Target, a DNA-binding helix-turn-helix protein from the Terrabacteria group: MDDLDRYIAEQMKDPAFREEHERTRLEFALTELLITARMEQDLTQKELAEKSGVRQSNISRIEKGQAVPSLVTLDKIAKALGKEVQVSFV

Starting antibody Fv, with heavy (HC) and light (LC) chains each numbered sequentially: VH: EVQLVESGGGVVQPGGSLRLSCVASGFTYSNPRMNWVRQAPGKGLEWVAFVIKLFNLQYYAESVRGRFTISRDDSKNTVFLQMDSLRPEDTAIYYCAKEAAVYPRGGFVSFIAHWGQGTLVTVSS VL: QSALTQPASVSGSPGQSITISCTGTTSDIEDADIGSWYQQHPGKAPKAIIFDVSFRPSGISNRFSGSKFGNTASLTISGLQAEDEADYYCAATNEHMITLFGGGTKVTVL

All structures and effects described here are computed, and none has been measured by experiment.

## HC F50P and LC E95D

HC Phe50 in CDR-H2 packs against target Met39. LC Glu95 in CDR-L3 forms a salt bridge with target Arg38, hydrogen-bonds to Arg38 and Gln45, and rests against Thr44. What happens with proline at the first site and a shorter acid at the second?

Result: The predicted effect is strongly negative, and the mutant cannot be placed reliably on the target. Proline may distort the strand, or aspartate may fall short of target Arg38.

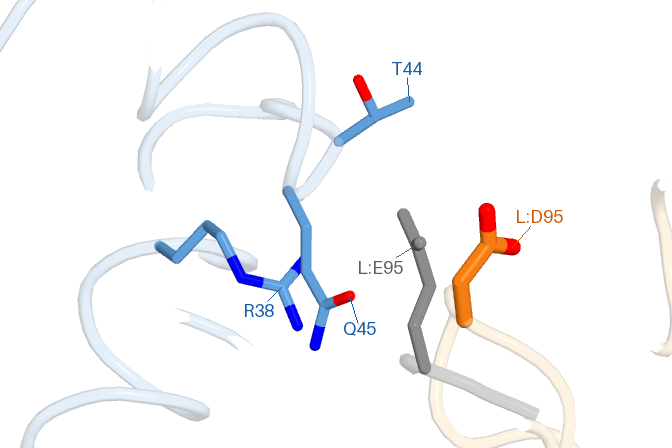
LC E95D overlaid on the parent's pose near target Arg38, Thr44 and Gln45, with the old side chain gray, the new one orange and target residues blue. Here and below, any dashes link polar atoms that lie close in one sampled model; only those that persist from model to model count as bonds in the text.

## HC Y103F and LC D31N

HC Tyr103 in CDR-H3 lies against target Thr24, while LC Asp31 in CDR-L1 only grazes target Gln56 and Lys64. Does removing a hydroxyl and a charge matter?

Result: The prediction is essentially unchanged, so the parent sequence stays. HC Phe103 keeps target Thr24 and adds Phe28, and LC Asn31 brushes Gln56. Neither lost group seems essential.

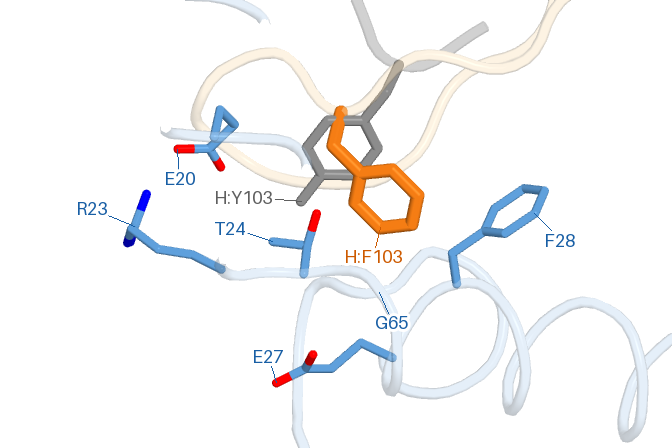
HC Y103F among target Arg23, Thr24, Glu27 and Phe28.

## HC H114N and LC E95L

HC His114 in CDR-H3 packs against target Asp2, and LC Glu95 pairs with target Arg38. How do asparagine and leucine fare in their places?

Result: The mutant comes out behind in the prediction. HC Asn114 hardly reaches the target. LC Leu95 keeps a backbone hydrogen bond to target Arg38 but cannot form the salt bridge, and neighbouring LC His96 loses its bond to that arginine. Either loss of contact could be responsible.

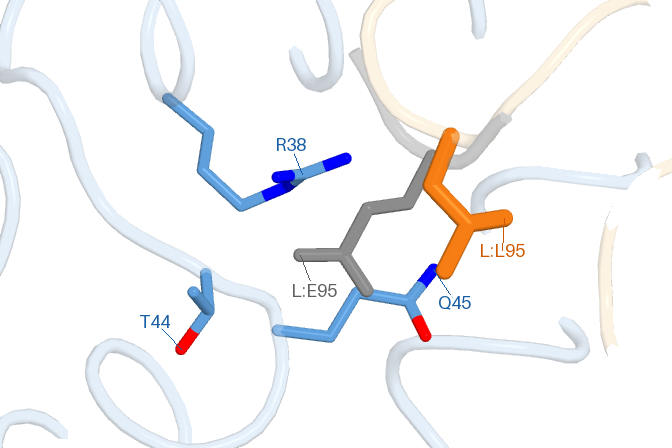
LC E95L beside target Arg38, Thr44 and Gln45.

## HC N31T, I52Q and F55L

HC Asn31 in CDR-H1 has no lasting contact. In CDR-H2, Ile52 skims target Thr36, and Phe55 covers Leu33, Thr36, Ala37 and Glu40 on the same helix. What follows from changing all three?

Result: The predicted effect is positive, and this mutant becomes the parent sequence. HC Gln52 hydrogen-bonds to target Glu32 and Thr36, HC Leu55 keeps Leu33 and Thr36, and HC Thr31 stays out of contact. An amide meeting polar partners plausibly outweighs some lost packing, though no change is tested alone.

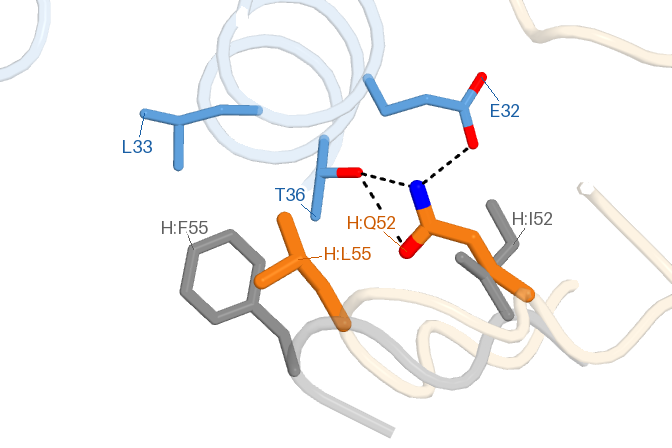
HC F55L and I52Q near target Glu32, Leu33 and Thr36, with the old binder overlaid on the new pose.

## HC F111W

HC Phe111 in CDR-H3 packs against target Leu4. What does a larger ring do here?

Result: The prediction hardly moves, and the change is not kept. HC Trp111 meets the same leucine. HC Tyr29 gains a backbone hydrogen bond to target Asp5 while HC Phe108 loses its packing on target Lys64, which may amount to an even trade.

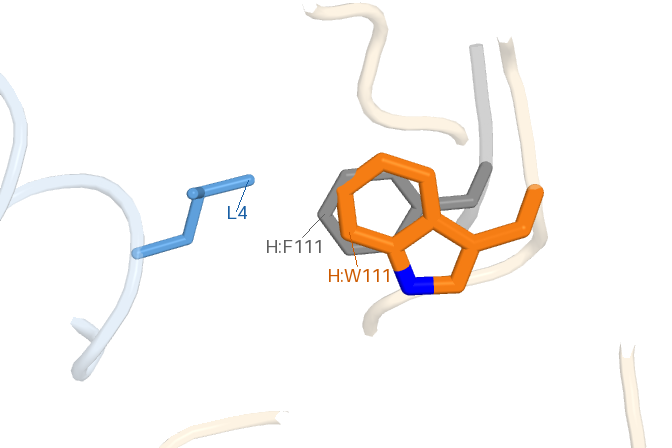
HC F111W next to target Leu4.

## HC R33A and L57Y

HC Arg33 in CDR-H1 now forms a salt bridge with target Glu32, and HC Leu57 in CDR-H2 rests on target Thr36 and Met39. What if the first shrinks and the second grows?

Result: The mutant falls far behind in the prediction, with no dependable pose. Alanine cannot pair with the glutamate, and tyrosine may crowd the helix, but these explanations cannot be separated.

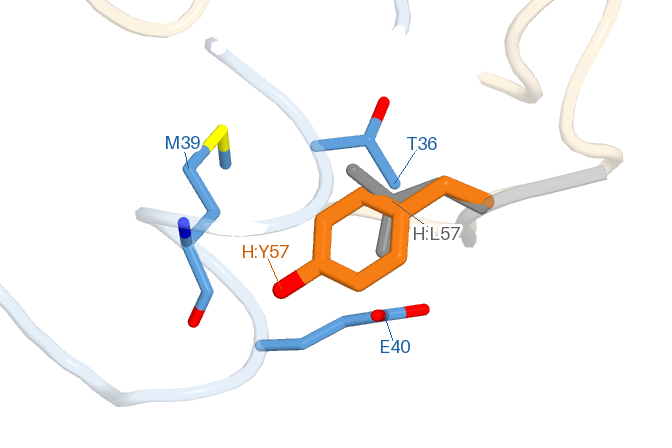
HC L57Y overlaid on the parent's pose near target Thr36, Met39 and Glu40.

## HC R33Y and G106V, LC S58R

HC Arg33 pairs with target Glu32, HC Gly106 in CDR-H3 grazes target Gly65 and Gln66, and LC Ser58 in CDR-L2 touches target Asp3 and Tyr7. How does the interface take tyrosine, valine and arginine?

Result: The predicted effect is large and negative, and the pose is too uncertain to read. Losing the positive charge at HC 33 is one possible cause, and restricting a flexible glycine is another.

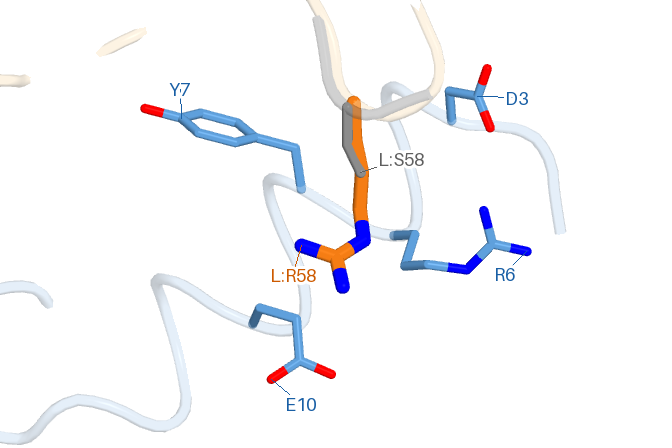
LC S58R overlaid on the parent's pose near target Asp3, Arg6, Tyr7 and Glu10.

## HC G107N and A113V

In CDR-H3, Gly107 lightly brushes target Lys64, Gly65 and Gln66, and Ala113 just reaches target Leu4. What do larger side chains bring?

Result: This mutant comes out behind in the prediction. Yet HC Asn107 packs against target Gln66, HC Val113 against Asp2 and Leu4, and LC Phe51 against Leu4. The added contacts do not explain the outcome, though strain in the loop might.

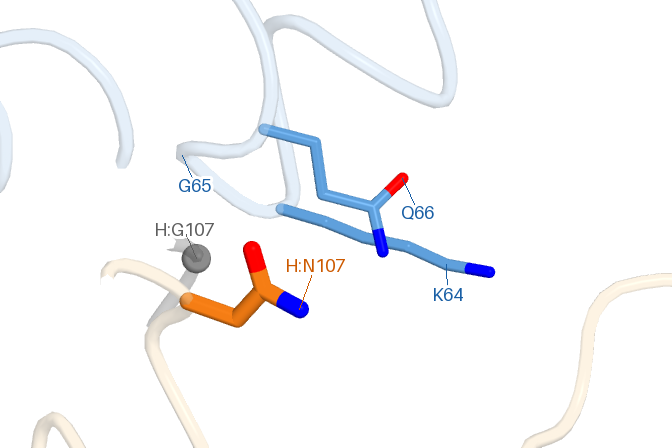
HC G107N beside target Lys64, Gly65 and Gln66.

## LC H96N

LC His96 in CDR-L3 hydrogen-bonds to target Arg38 and packs against Met39. How does asparagine compare?

Result: The mutant comes out ahead in the prediction and is the new parent sequence. LC Asn96 makes the same contacts, so they leave the gain unexplained. A compact, neutral amide may simply fit more easily beside the arginine.

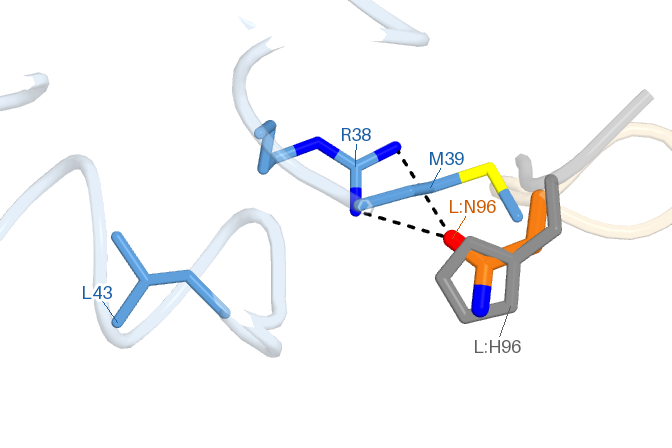
LC H96N near target Arg38, Met39 and Leu43.

## LC D31W

LC Asp31 sits at the rim, in faint contact with target Gln56 and Lys64. What does a bulky aromatic do there?

Result: The predicted effect is neutral, and the parent sequence is retained. LC Trp31 packs against target Gln56 and Ser60, but this polar surface probably offers a large ring little reward.

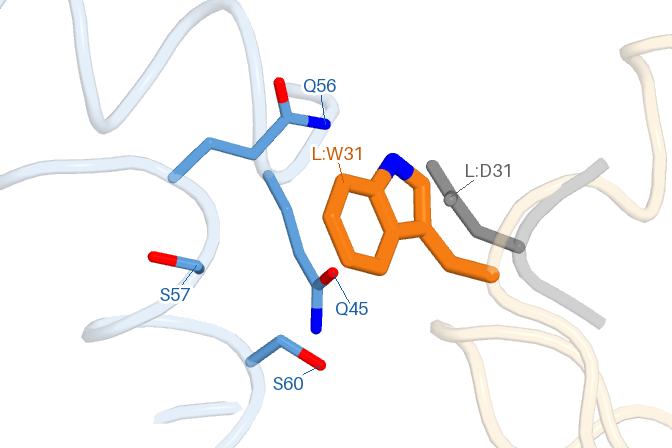
LC D31W near target Gln45, Gln56, Ser57 and Ser60.

## HC R33Y, Y103F and A113D

HC Arg33 pairs with target Glu32, Tyr103 lies on target Thr24, and Ala113 has no steady partner at this point. How do these three changes combine?

Result: The prediction puts the mutant far behind. HC Tyr33 scarcely touches target Glu32, and HC Asp113 brings a like charge close to target Asp2. HC Phe103 adds target Phe28 and Gly65. Since Y103F was tolerated earlier, the lost salt bridge and the repulsion are likelier causes.

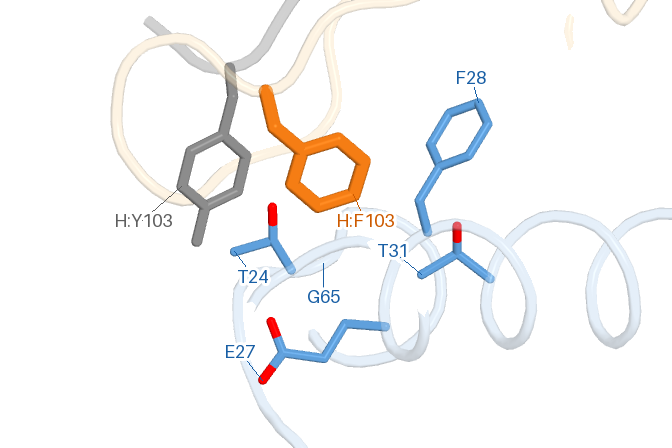
HC Y103F among target Thr24, Glu27, Phe28 and Gly65.

## HC R33Y and A101R

HC Arg33 pairs with target Glu32, and HC Ala101 in CDR-H3 packs against target Phe28. What happens when the arginine moves from one loop to the other?

Result: The predicted effect is strongly negative. HC Tyr33 hydrogen-bonds to target Glu32. HC Arg101 keeps target Phe28, forms a salt bridge with Glu32, and hydrogen-bonds to Thr31 and the Glu63 backbone. These contacts apparently fail to make up for losing HC Arg33 and some CDR-H3 packing.

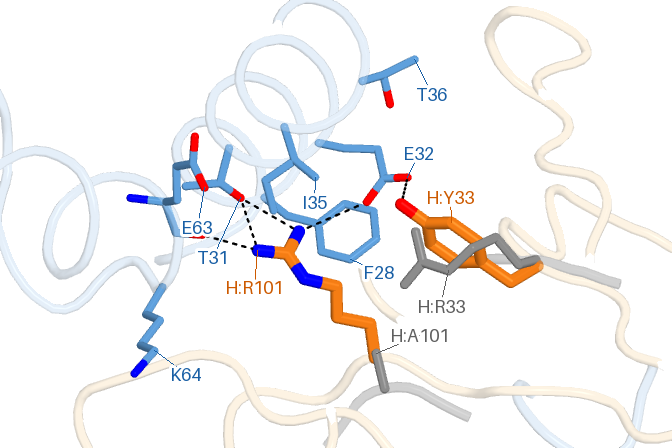
HC A101R and R33Y around target Phe28, Thr31, Glu32 and Glu63.

## HC G106E, G107A and F111G

HC Gly106 and Gly107 skim the target's Gly65–Gln66 loop, and HC Phe111 rests on target Leu4. What if the glycines gain side chains and the phenylalanine loses its own?

Result: In the prediction, this mutant trails by a wide margin. The pose shifts, HC Glu106 approaches the like-charged target Glu20, and HC Ala107 and Gly111 have no lasting contacts. Repulsion, lost packing and a reshaped CDR-H3 may all contribute.

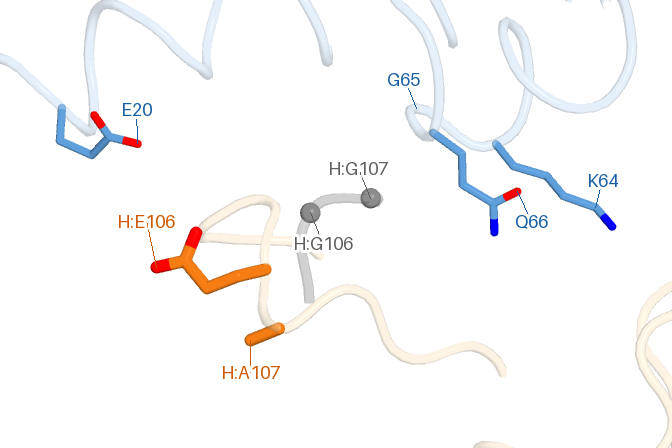
HC G106E and G107A near target Glu20, Lys64, Gly65 and Gln66.

## HC Q52Y

HC Gln52 hydrogen-bonds to target Glu32 and Thr36. How does tyrosine, which also forms hydrogen bonds, fare here?

Result: This single change has a large negative predicted effect. HC Tyr52 bonds to target Glu32 but only packs against Thr36. The pose shifts and HC Arg33 loses its salt bridge, suggesting that the ring is too bulky for this polar network.

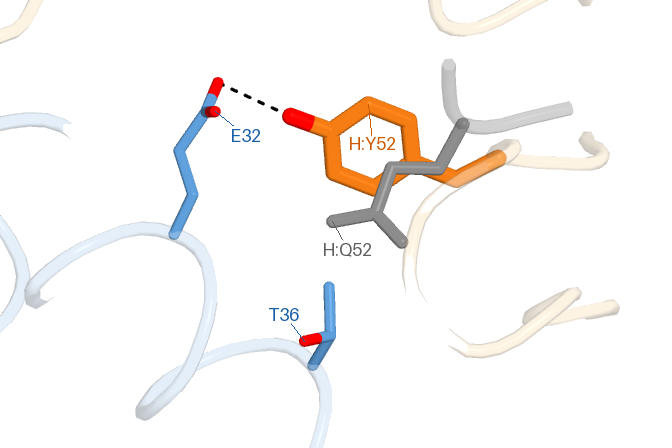
HC Q52Y beside target Glu32 and Thr36.

## HC T28Y and L57V

HC Thr28 in CDR-H1 grazes target Asp5, and HC Leu57 covers target Thr36 and Met39. What do tyrosine and valine make of these sites?

Result: The mutant lands far behind in the prediction. HC Tyr28 still only grazes target Asp5, while HC Val57 touches Thr36 and Glu40 but loses Met39. Leucine's reach may matter, although the paired change leaves this uncertain.

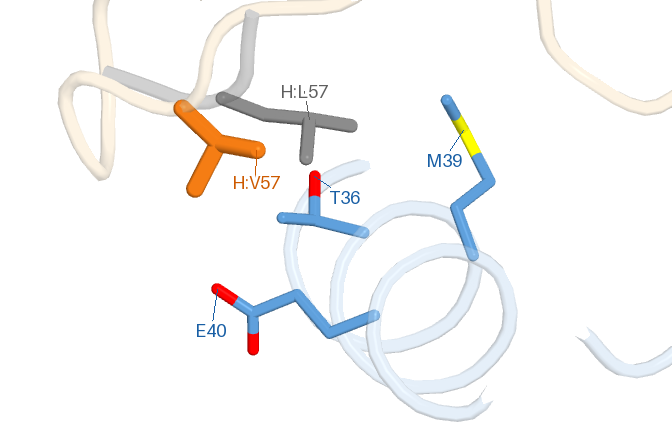
HC L57V near target Thr36, Met39 and Glu40.

## HC K53P

HC Lys53 in CDR-H2 has no steady contact with the target. Does its identity matter?

Result: The predicted effect is negative. HC Pro53 makes no contact either, but neighbouring Gln52 loses its hydrogen bond to target Thr36, and HC Phe111 leaves target Leu4. Proline probably alters the backbone that positions the contacting residues.

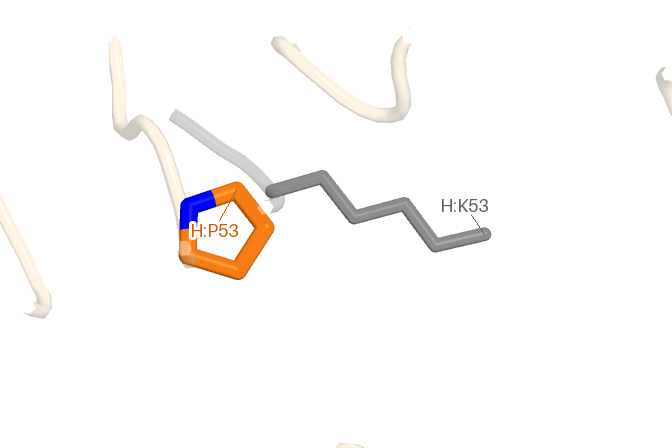
HC K53P, with the old binder overlaid on the new pose and no target residue close enough to show.

## HC Y59S

HC Tyr59 in CDR-H2 packs against target Met39. What happens when the hydroxyl stays but the ring goes?

Result: The mutant comes out far behind in the prediction. HC Ser59 hardly reaches target Met39, HC Gln52 loses its bond to target Glu32, and HC Pro32 leaves target Phe28. The ring likely both covers the methionine and steadies the surrounding interface.

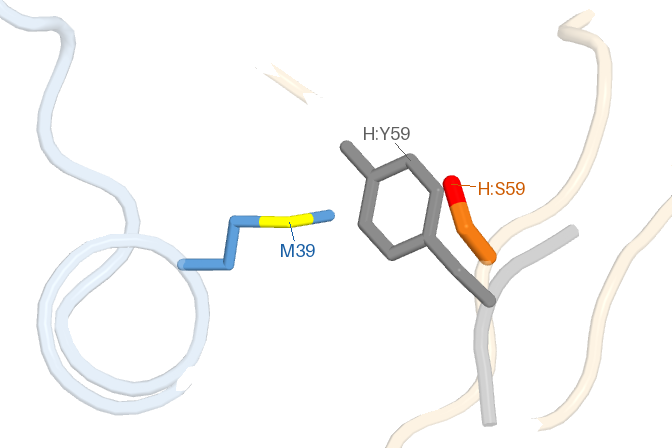
HC Y59S next to target Met39.

## HC A101R and LC M97L

HC Ala101 packs against target Phe28, and LC Met97 in CDR-L3 against target Ile35. What do arginine and leucine do here, with HC Arg33 in place?

Result: The predicted effect is positive, and both changes are kept. HC Arg101 again packs against target Phe28, pairs with Glu32, and hydrogen-bonds to Thr31 and the Glu63 backbone. LC Leu97 keeps target Ile35. The contrast with the R33Y and A101R mutant suggests that Arg101 can supplement Arg33 but not replace it, though M97L may share the credit.

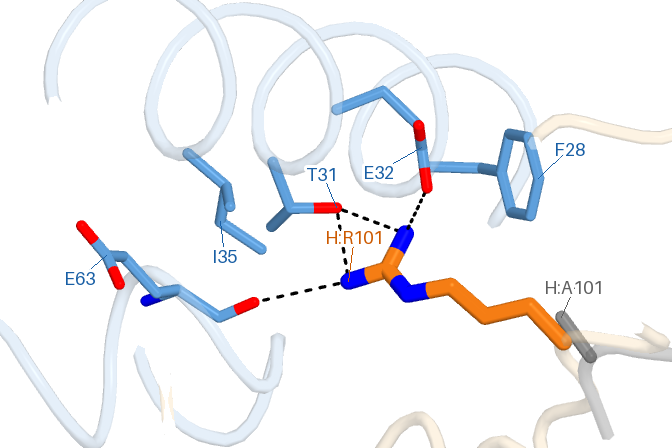
HC A101R among target Phe28, Thr31, Glu32, Ile35 and Glu63.

## What this target wants

The best design carries HC N31T, I52Q, F55L and A101R with LC H96N and M97L. It comes out far ahead of the start in the prediction, and its interface is modelled with confidence.

Its sequence: VH: EVQLVESGGGVVQPGGSLRLSCVASGFTYSTPRMNWVRQAPGKGLEWVAFVQKLLNLQYYAESVRGRFTISRDDSKNTVFLQMDSLRPEDTAIYYCAKEARVYPRGGFVSFIAHWGQGTLVTVSS VL: QSALTQPASVSGSPGQSITISCTGTTSDIEDADIGSWYQQHPGKAPKAIIFDVSFRPSGISNRFSGSKFGNTASLTISGLQAEDEADYYCAATNENLITLFGGGTKVTVL

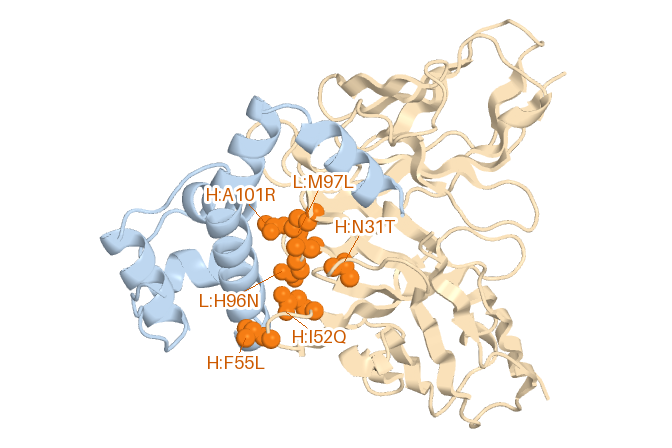
The final complex, with the target pale blue, the binder pale orange and the side chains that differ from the start as orange spheres.

The predictions favor a binder that matches both the charged and the nonpolar parts of the target helix running from Phe28 to Met39. Target Glu32 takes arginines at HC 33 and 101, with glutamine at HC 52 linking it to Thr36. Target Arg38 takes glutamate at LC 95 and a small amide at LC 96. Target Met39 favors leucine at HC 57 and an aromatic ring at HC 59, while leucines at HC 54, HC 55 and LC 97 cover target Leu33 and Ile35.

Other contacts extend the interface, though they are not tested individually. HC Phe108 packs against target Phe28 and forms a backbone hydrogen bond with Lys64, which also pairs with LC Glu30 and Asp33. HC Lys98 pairs with target Asp2, and HC Tyr29, Ala100 and Val102 surround target Leu4.

The predictions disfavor a bulky ring at HC 52, proline at HC 53 and serine at HC 59. From combined changes, they also argue against replacing HC Arg33, LC Glu95 or the glycines at HC 106 and 107, and against placing acids near target Asp2 or Glu20. Extra bulk at LC 31 or HC 111 brings no predicted benefit.